# Nanobody variants against fission yeast Otu1

The target was Otu1, a putative ubiquitin thioesterase from Schizosaccharomyces pombe. The site on it spanned helices, strands and several loops, mixing acidic and basic side chains with hydrophobic patches.

Target sequence: MSSLRLRLKYENQSAVETVEANATVGSFLDLVAAKFSLPRNSIALKFGFPPQDIPLVNSDVPLSTLVSSGQQILVLKNAATSFSTNEPAKPPIPNAATKPTFPPQTEISNPPAVSHQSKNTSQDPPYVSTPIGDIALRVMPDDNSCLFRALSKPLGFSPYELREIVANQVLSNPDIYSTAILGKPSIEYASWIRKETSWGGYIELSILSSHFGVEICSVDVKTGRVDSYNPQPATGQRTYIVYSGIHYDLAALAAVLWDTDVDVVLFDASDVTITPYVQQLASLLKNMHYYTDTASFSIRCTICGTGLVGEKDATAHALATGHTQFGEY

Starting nanobody: DVQLVESGGGLVQPGGSLRLSCAASGFTFSHYDVGWFRQAPGKEREFIGAISFEGSYTNYAVSEKGRFTISRDNSKNTLYLQMNSLRPEDTAVYYCAKDRGESYSFRSPTAYDYWGQGTLVTVSS

A model of the two together, with the target as the first chain:
């Protein structure tokens, strides 16, 4: 009865797939190859946030031991993959595949360098220092409610309540929220969005921004693009979410980095300085590879400290140096 | 009047199992995430795990390593914690808590606005 519900992302395409809980890595790889018309041997798969490799060499491993239902699987095409199949992938090298959640920030040219990078702990969120304080990323749980969780604090309602508001607006305005707009009848859409397993997107952002009279700005990590929902908000207030291609997080002015209770999450919509600060945060996140384009996977050799990109680089480094211990960057 | 009442605590031998219950009233239980914490003498309150309002998502402290299972029954307004392979270091007062709904950090006690009185679990031979 158990199944895994996964969102597959390949370039600009996405699909939701349900696979049996006993599906193997190999059978899933076959499904992905067929779905996106890719050569099986060219495919790399990553999961989670930050993205981590799904080991493909042990194709008989149950997928459920590696990923959880509701996660997004990043599908990458890698023309060089065939070379790496000549030998078994190295046994679990002390591995870089489990990514740093927040890599050391040795190259912070914009904010004062001293404030972020000497911070030792994986607990510190990404942030940028600005004249008004620290603009920090508040990472949402990696579940299908991340949009609603990111908006819960700014809008003052639980994810359940936000989903109910969307459903009720859809049902109350069937002329606006037609089957053509929703892709299904409004009654079915309302039922669907109430489920905590349903993903929110631009329809929900549009409804919630209008309903609360708050501008919602979505800042894309990869491109820096700002999409504004309700740009003339009745409340004069704006909130910022950060879109990483698979996930929504919240940008906050953090009076205390480790204490989210004192975050400022609503800003004067007329304040022209805030958007550039959040774009600086997005640029930092892009440089940390904090988005779904995970071809740039960061690891380091723990013996000599050399930074490496992906398992292919680690293998080349091991052949060249004899160093076989790797950690996340 | 929001109330959370834990039950099921007691004395158990190492290696044993115990199931805690948390009866919720005074709010619509099925609308909120809920969680379990514990507090050993002289320590800060420690996150054990949380479960989403329909139960499709659970998050556990890494230290539990699969020994504990959180579940909920929304028809009975009850949250459960199944604890297996108990150790003396699991001795603590166990609390259930209601997420305030507008917090994005499950692991912090400050994400929760209502707490039960706690039930004592003692693991001792």
């Amino acid at each position: 009865m158990s199944s895994l519900r996964l969102r597959l992302k390949y370039e600009n395409q996405s699909a939701v797939e349900t696979v049996e809980a006993n599906a193997t890595v190999g059978s899933f790889l076959d499904l992905v190859a067929a779905k996106f018309s890719l050569p099986r041997n060219s495919i790399a798969l990553k999961f989670g946030f930050p993205p981590q490799d799904i080991p493909l060499v042990n194709s008989d491993v149950p997928l459920s031991t590696l990923v959880s239902s509701g996660q997004q699987i990043l599908v990458l095409k890698n023309a060089a993959t065939s070379f790496s199949t000549n030998e078994p992938a190295k046994p679990p090298i002390p591995n870089a595949a489990t990514k740093p959640t927040f890599p050391p920030q040795t190259e912070i040219s914009n904010p004062p360098a001293v404030s972020h990078q000497s911070k030792n702990t994986s607990q510190d969120p990404p942030y940028v220092s600005t004249p008004i304080g620290d603009i920090a990323l508040r990472v949402m749980p990696d579940d299908n409610s991340c949009l609603f969780r990111a908006l819960s604090k700014p809008l003052g309602f639980s994810p359940y309540e936000l989903r109910e508001i969307v459903a009720n607006q859809v049902l109350s305005n069937p002329d606006i929220y037609s089957t053509a707009i929703l892709g299904k009848p409004s009654i079915e859409y309302a039922s669907w969005i109430r489920k905590e397993t349903s993903w929110g997107g631009y329809i929900e952002l549009s409804i919630l921004s209008s309903h609360f009279g708050v501008e919602i700005c979505s800042v894309d990590v990869k491109t820096g693009r700002v999409d504004s929902y309700n740009p003339q908000p009745a409340t004069g207030q704006r909130t910022y979410i950060v879109y990483s291609g698979i996930h929504y997080d919240l940008a906050a002015l953090a009076a205390v980095l480790w204490d989210t209770d004192v975050d400022v999450v609503l800003f004067d919509a007329s304040d022209v300085t805030i958007t550039p600060y959040v774009q600086q945060l997005a640029s930092l996140l892009k440089n940390m590879h904090y988005y779904t384009d995970t071809a740039s996977f960061s690891i380091r050799c723990t013996i000599c400290g050399t930074g490496l990109v992906g398992e292919k680089d680690a293998t080349a480094h091991a052949l060249a140096t004899g160093h076989t211990q790797f950690g996340e960057y | 009047d929001v109330q959370l009442v834990e039950s099921g605590g007691g004395l158990v031998q190492p290696g044993g199992s115990l199931r805690l219950s948390c009866a919720a009233s005074g709010f619509t239980f099925s609308h909120y995430d809920v969680g379990w914490f514990r507090q050993a003498p002289g320590k800060e309150r420690e996150f054990i795990g949380a479960i989403s309002f329909e139960g499709s998502y659970t998050n556990y402290a890494v230290s539990e390593k699969g020994r504990f299972t959180i579940s909920r029954d929304n028809s009975k307004n009850t949250l459960y914690l199944q604890m297996n392979s108990l150790r003396p270091e699991d001795t603590a007062v166990y609390y259930c808590a209601k997420d305030r709904g507008e917090s994005y950090s499950f692991r912090s006690p400050t994400a929760y606005d209502y707490w039960g009185q706690g039930t004592l679990v003692t693991v001792s031979s």

All structures and binding outcomes here were computed, with nothing measured at the bench. Numbering runs sequentially along each chain and follows no antibody scheme. Each mutant was built on, and compared with, the best design so far, called the template.

## 1. Asparagine in place of Phe53

With asparagine in place of Phe53 in CDR2, predicted binding stayed about the same, and the template was kept. The backbone hydrogen bond to target Glu196 survived, but the ring's packing against target Tyr160 and Glu196 was lost. The nanobody shifted and picked up framework contacts with target Val114 and Ser115, which may have compensated.

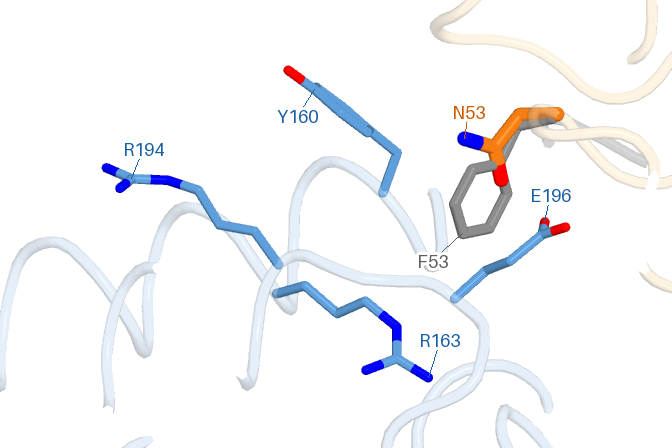
Asparagine (orange) in place of Phe53 (gray), with target Tyr160, Arg163, Arg194 and Glu196 in blue. The close-ups each come from a single predicted structure, whose polar contacts are dashed; the discussion ignores those that don't recur across predictions.

## 2. Leucine in place of His31, tyrosine in place of Phe106

Leucine in place of His31 (CDR1), together with tyrosine in place of Phe106 (CDR3), made the modelled interaction far weaker. The histidine had hydrogen-bonded to and rested against target Tyr160, while the phenylalanine lay against target Pro141 and Arg149. The mutant could not be placed reliably, and the effects of the two changes could not be separated.

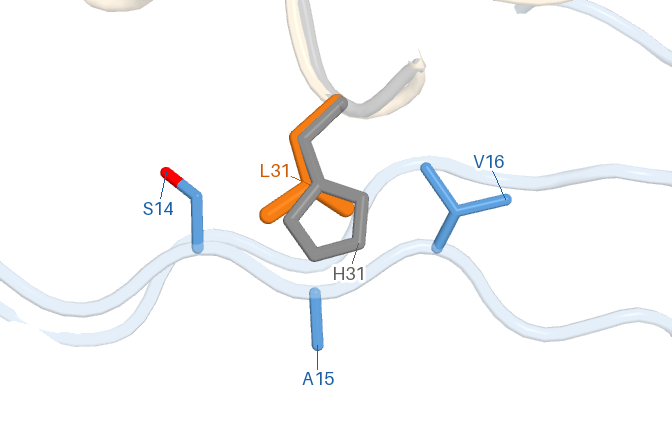
Leucine in place of His31, with the old binder overlaid on the new pose and target Ser14, Ala15 and Val16 drawn.

## 3. Tyrosine in place of His31

The mutant with tyrosine in place of His31 was predicted to bind far worse. No dependable binding geometry emerged. Keeping an aromatic ring was not enough, so the contact with target Tyr160 may depend on histidine's smaller size or its ring nitrogens.

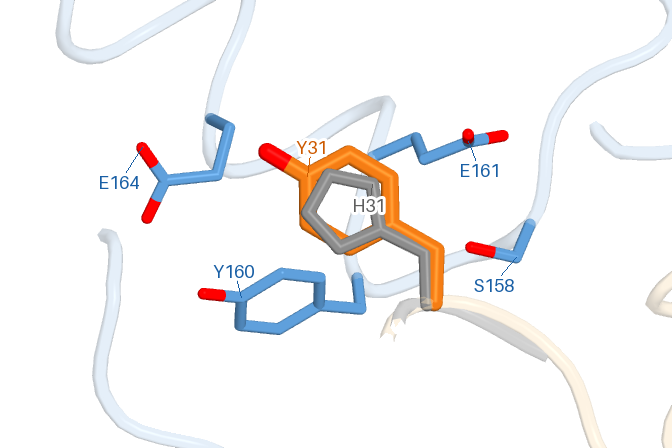
Tyrosine in place of His31, with the old binder overlaid on the new pose beside target Ser158, Tyr160, Glu161 and Glu164.

## 4. Arginine in place of Ser52

Arginine in place of Ser52 in CDR2 weakened the modelled interaction greatly. Serine had hydrogen-bonded to target Glu196. Arginine could in principle pair with that acid, but the mutant had no trustworthy placement, perhaps because a long side chain did not fit where a short hydroxyl had.

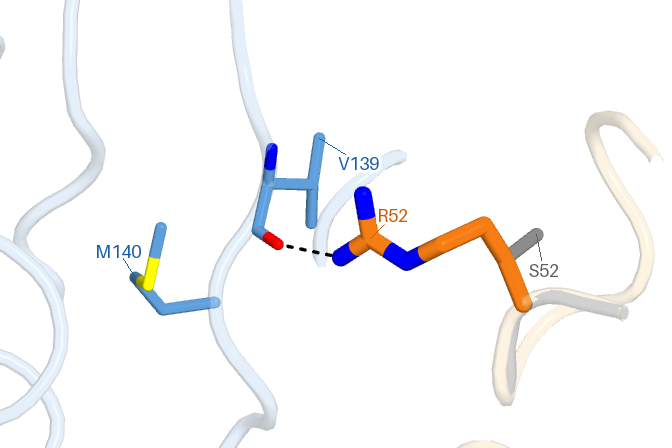
Arginine in place of Ser52, with the old binder superposed on the new pose and target Val139 and Met140 drawn.

## 5. Tyrosine in place of Phe53, arginine in place of Thr110

With tyrosine in place of Phe53 and arginine in place of Thr110 (CDR3), the modelled interaction got stronger, and this mutant became the template. Tyrosine preserved the ring's packing against target Tyr160 and Glu196 and added a hydrogen bond to target Arg163. Threonine had only grazed target Asp261, whereas arginine lay against it and formed a salt bridge with target Asp259, a good match for that acidic loop.

The pose also shifted, bringing binder Ser105 against target Thr260. Either change, or both, could have produced the gain.

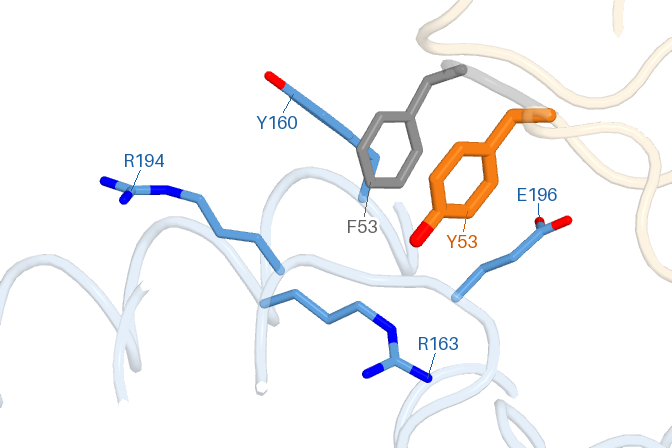
Tyrosine in place of Phe53, with target Tyr160, Arg163, Arg194 and Glu196.

## 6. Histidine in place of Asn59

Histidine in place of Asn59 in CDR2 left predicted binding essentially unchanged and was not kept. Asparagine had no stable partner, and histidine only brushed target Pro141, Asp142 and Asp143, probably too lightly to matter. In the shifted pose, binder Asp1 met target Ser84 but neared the like-charged target Glu11, and binder Ser105 lost its packing.

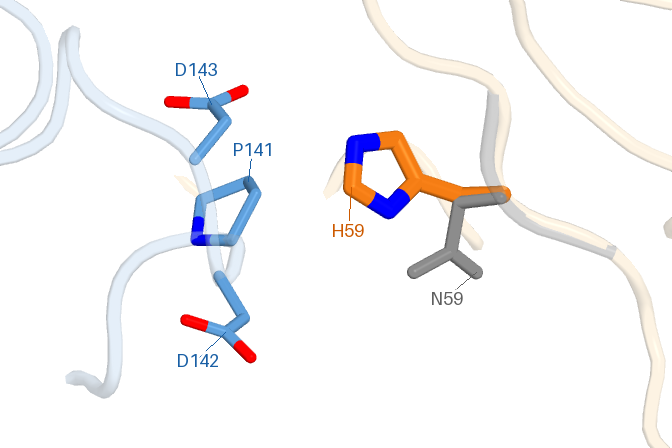
Histidine in place of Asn59, with the old binder overlaid on the new pose beside target Pro141, Asp142 and Asp143.

## 7. Lysine in place of Asp33, threonine in place of Arg110

Combining lysine in place of Asp33 (CDR1) with threonine in place of Arg110 gave a mutant predicted to bind far worse. Both old residues had formed salt bridges, Asp33 with target Arg149 and Arg110 with target Asp259. Losing these and putting a positive charge near Arg149 plausibly did the damage, though there was no reliable pose to confirm it.

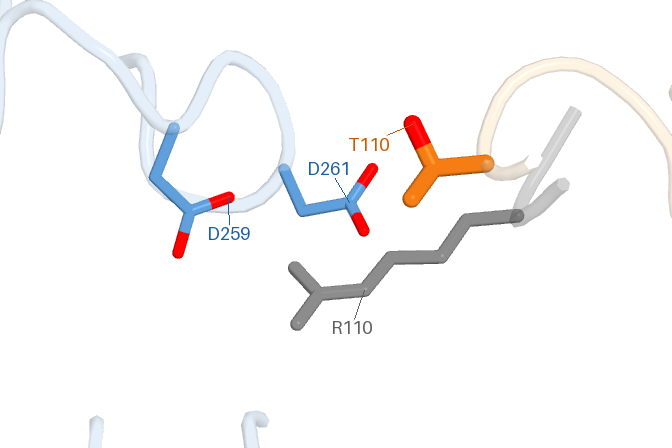
Threonine in place of Arg110, with target Asp259 and Asp261.

## 8. Methionine in place of Phe106

Predicted binding held steady with methionine in place of Phe106, so the template stayed. Methionine covered target Pro141 as the ring had, suggesting that this contact needed hydrophobic bulk more than aromaticity. New framework contacts with target Met1, Ser3 and Ile108 brought no evident benefit.

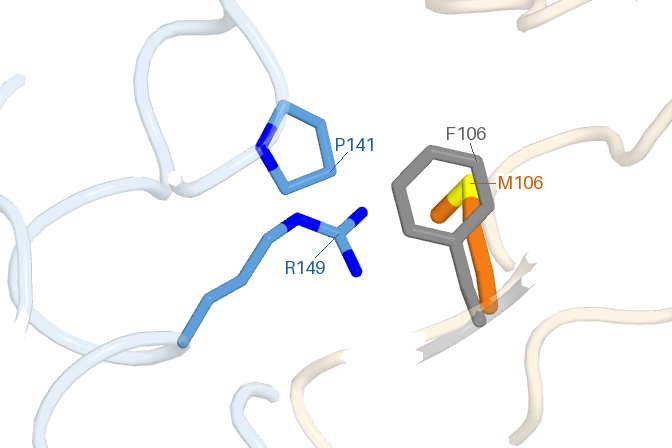
Methionine in place of Phe106, with the old binder superposed on the new pose beside target Pro141 and Arg149.

## 9. Tyrosine in place of Asn59

Tyrosine in place of Asn59 strengthened the modelled interaction and was carried forward. A previously idle position now packed against target Pro141 and hydrogen-bonded to target Asp143. Aromatic faces sit well on proline, and tyrosine's greater reach probably secured contacts that histidine had only approached.

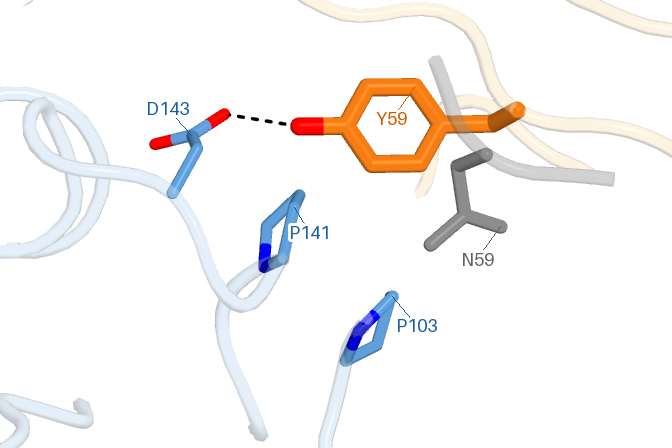
Tyrosine in place of Asn59, with target Pro103, Pro141 and Asp143.

## 10. Lysine in place of Ser52

With lysine in place of Ser52, the nanobody was predicted to bind far worse. The hydroxyl that had bonded to target Glu196 was gone, and no convincing complex formed. As with arginine, length or positive charge seemed poorly tolerated here.

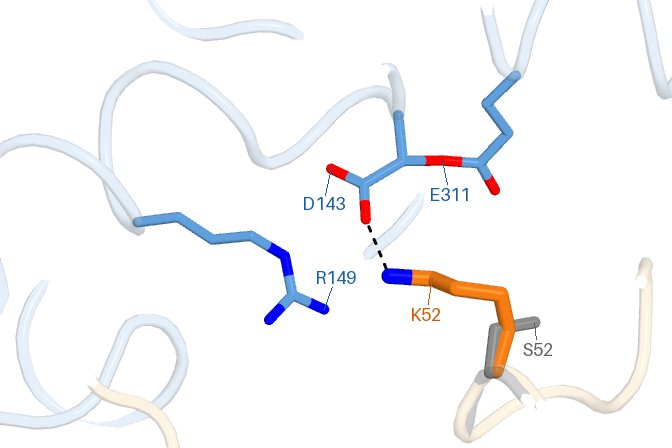
Lysine in place of Ser52, with the old binder overlaid on the new pose and target Asp143, Arg149 and Glu311 drawn.

## 11. Threonine in place of Glu102, glutamate in place of Ser105

Two CDR3 changes, threonine in place of Glu102 and glutamate in place of Ser105, made the modelled interaction stronger, and both entered the template. Threonine sat against target Gly156 and Phe157 as glutamate had, and a neutral residue may suit that uncharged patch better. Glu105 packed against target Thr260, with which serine had been in only marginal contact. The pose moved too, and neither change was tested alone.

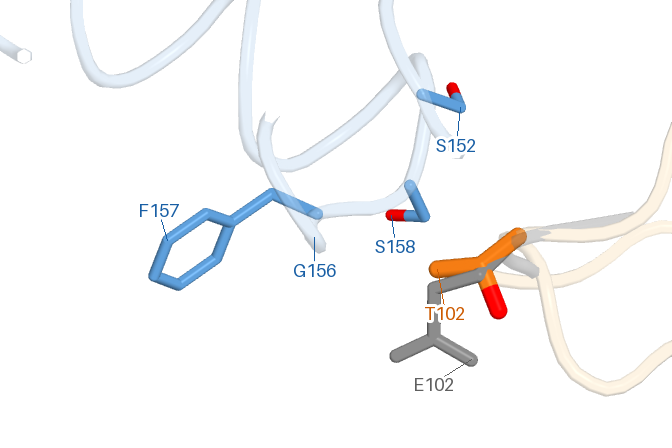
Threonine in place of Glu102, with the old binder overlaid on the new pose beside target Ser152, Gly156, Phe157 and Ser158.

## 12. Tyrosine in place of Thr102, valine in place of Phe106

Tyrosine in place of Thr102 plus valine in place of Phe106 weakened the modelled interaction. Tyrosine kept target Gly156 but traded Phe157 for Ser152, while valine still reached target Pro141. As the pose shifted, binder Tyr104 lost its packing against target Arg138, Leu250 and Thr260. That loss may have outweighed new contacts with target Asn58, Thr65 and Ser68.

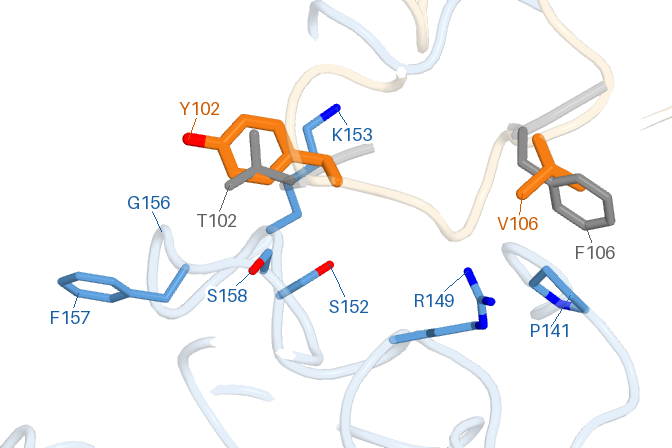
Tyrosine in place of Thr102 and valine in place of Phe106, with target residues including Pro141, Ser152, Gly156 and Phe157.

## 13. Histidine in place of Tyr32 and of Glu54

Histidine in place of both Tyr32 (CDR1) and Glu54 (CDR2) made little difference to predicted binding, and neither was kept. Position 32 gave up a glancing contact with target Glu161. His54 retained packing and a backbone hydrogen bond with target Glu196, shedding a like-charge pairing but also a bond to that residue's backbone. These effects may have cancelled, although the shifted pose also added framework contacts with target Gln117, Ser118 and Lys119.

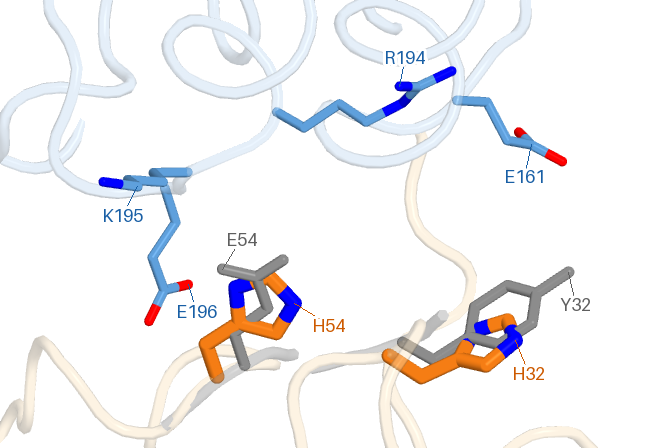
Histidine in place of Glu54 and of Tyr32, with target Glu161, Arg194, Lys195 and Glu196.

## 14. Lysine in place of Ser52, threonine in place of Arg110

Lysine in place of Ser52, paired with threonine in place of Arg110, left the modelled interaction far weaker. In a shifted pose, lysine formed a salt bridge with target Asp143 and a hydrogen bond with target Ser145, but it lacked serine's bond to target Glu196 and sat near the positive target Arg149. Threonine offered a hydrogen bond to target Asp261, where arginine had bridged both Asp259 and Asp261. The new salt bridge apparently could not repay those costs.

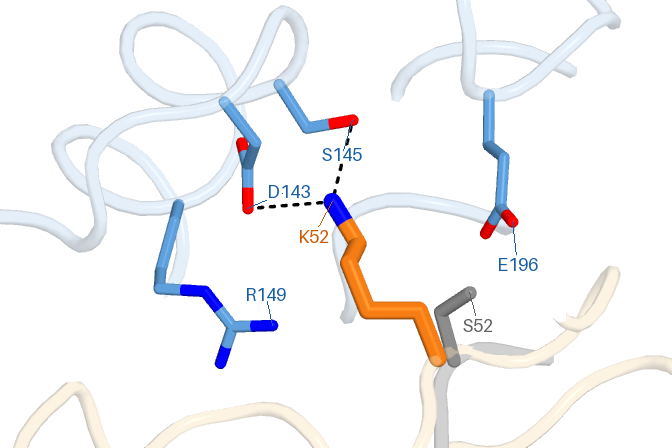
Lysine in place of Ser52, with target Asp143, Ser145, Arg149 and Glu196.

## The best design and what Otu1 wants

Mutant 11 was the best overall and was predicted to bind far better than the start. Its changes from the start were Tyr53, Tyr59, Thr102, Glu105 and Arg110.

Final sequence: DVQLVESGGGLVQPGGSLRLSCAASGFTFSHYDVGWFRQAPGKEREFIGAISYEGSYTYYAVSEKGRFTISRDNSKNTLYLQMNSLRPEDTAVYYCAKDRGTSYEFRSPRAYDYWGQGTLVTVSS

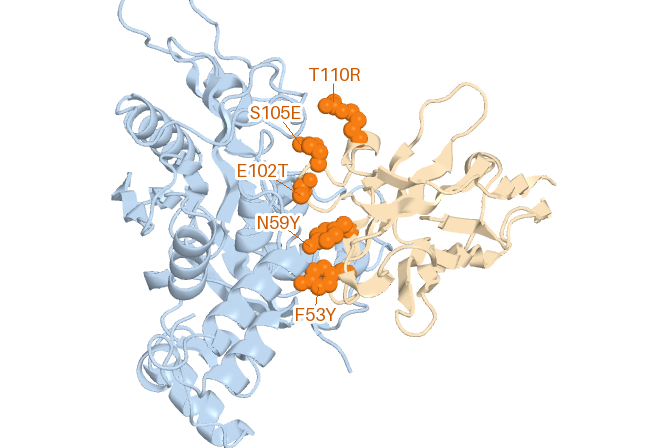
The final complex, with the target pale blue, the binder pale orange and side chains that differ from the start as orange spheres.

In CDR1, the predictions favor His31 against target Tyr160 and an acid at position 33 opposite target Arg149. In CDR2, they favor a small hydroxyl at 52, with the loop through Ser56 hydrogen-bonding around target Glu196, and tyrosine at 59 reaching target Pro141 and Asp143.

In CDR3, they favor a well-seated Tyr104 and phenylalanine or methionine at 106 over target Pro141. Tyr53 and Arg110, facing target Arg163 and the acidic loop respectively, were supported only as a pair, as were Thr102 and Glu105.

The predictions argue most clearly against long basic residues at 52 and tyrosine at 31. On the evidence of combined changes, they also disfavor reversing the charge at 33 or unseating Tyr104.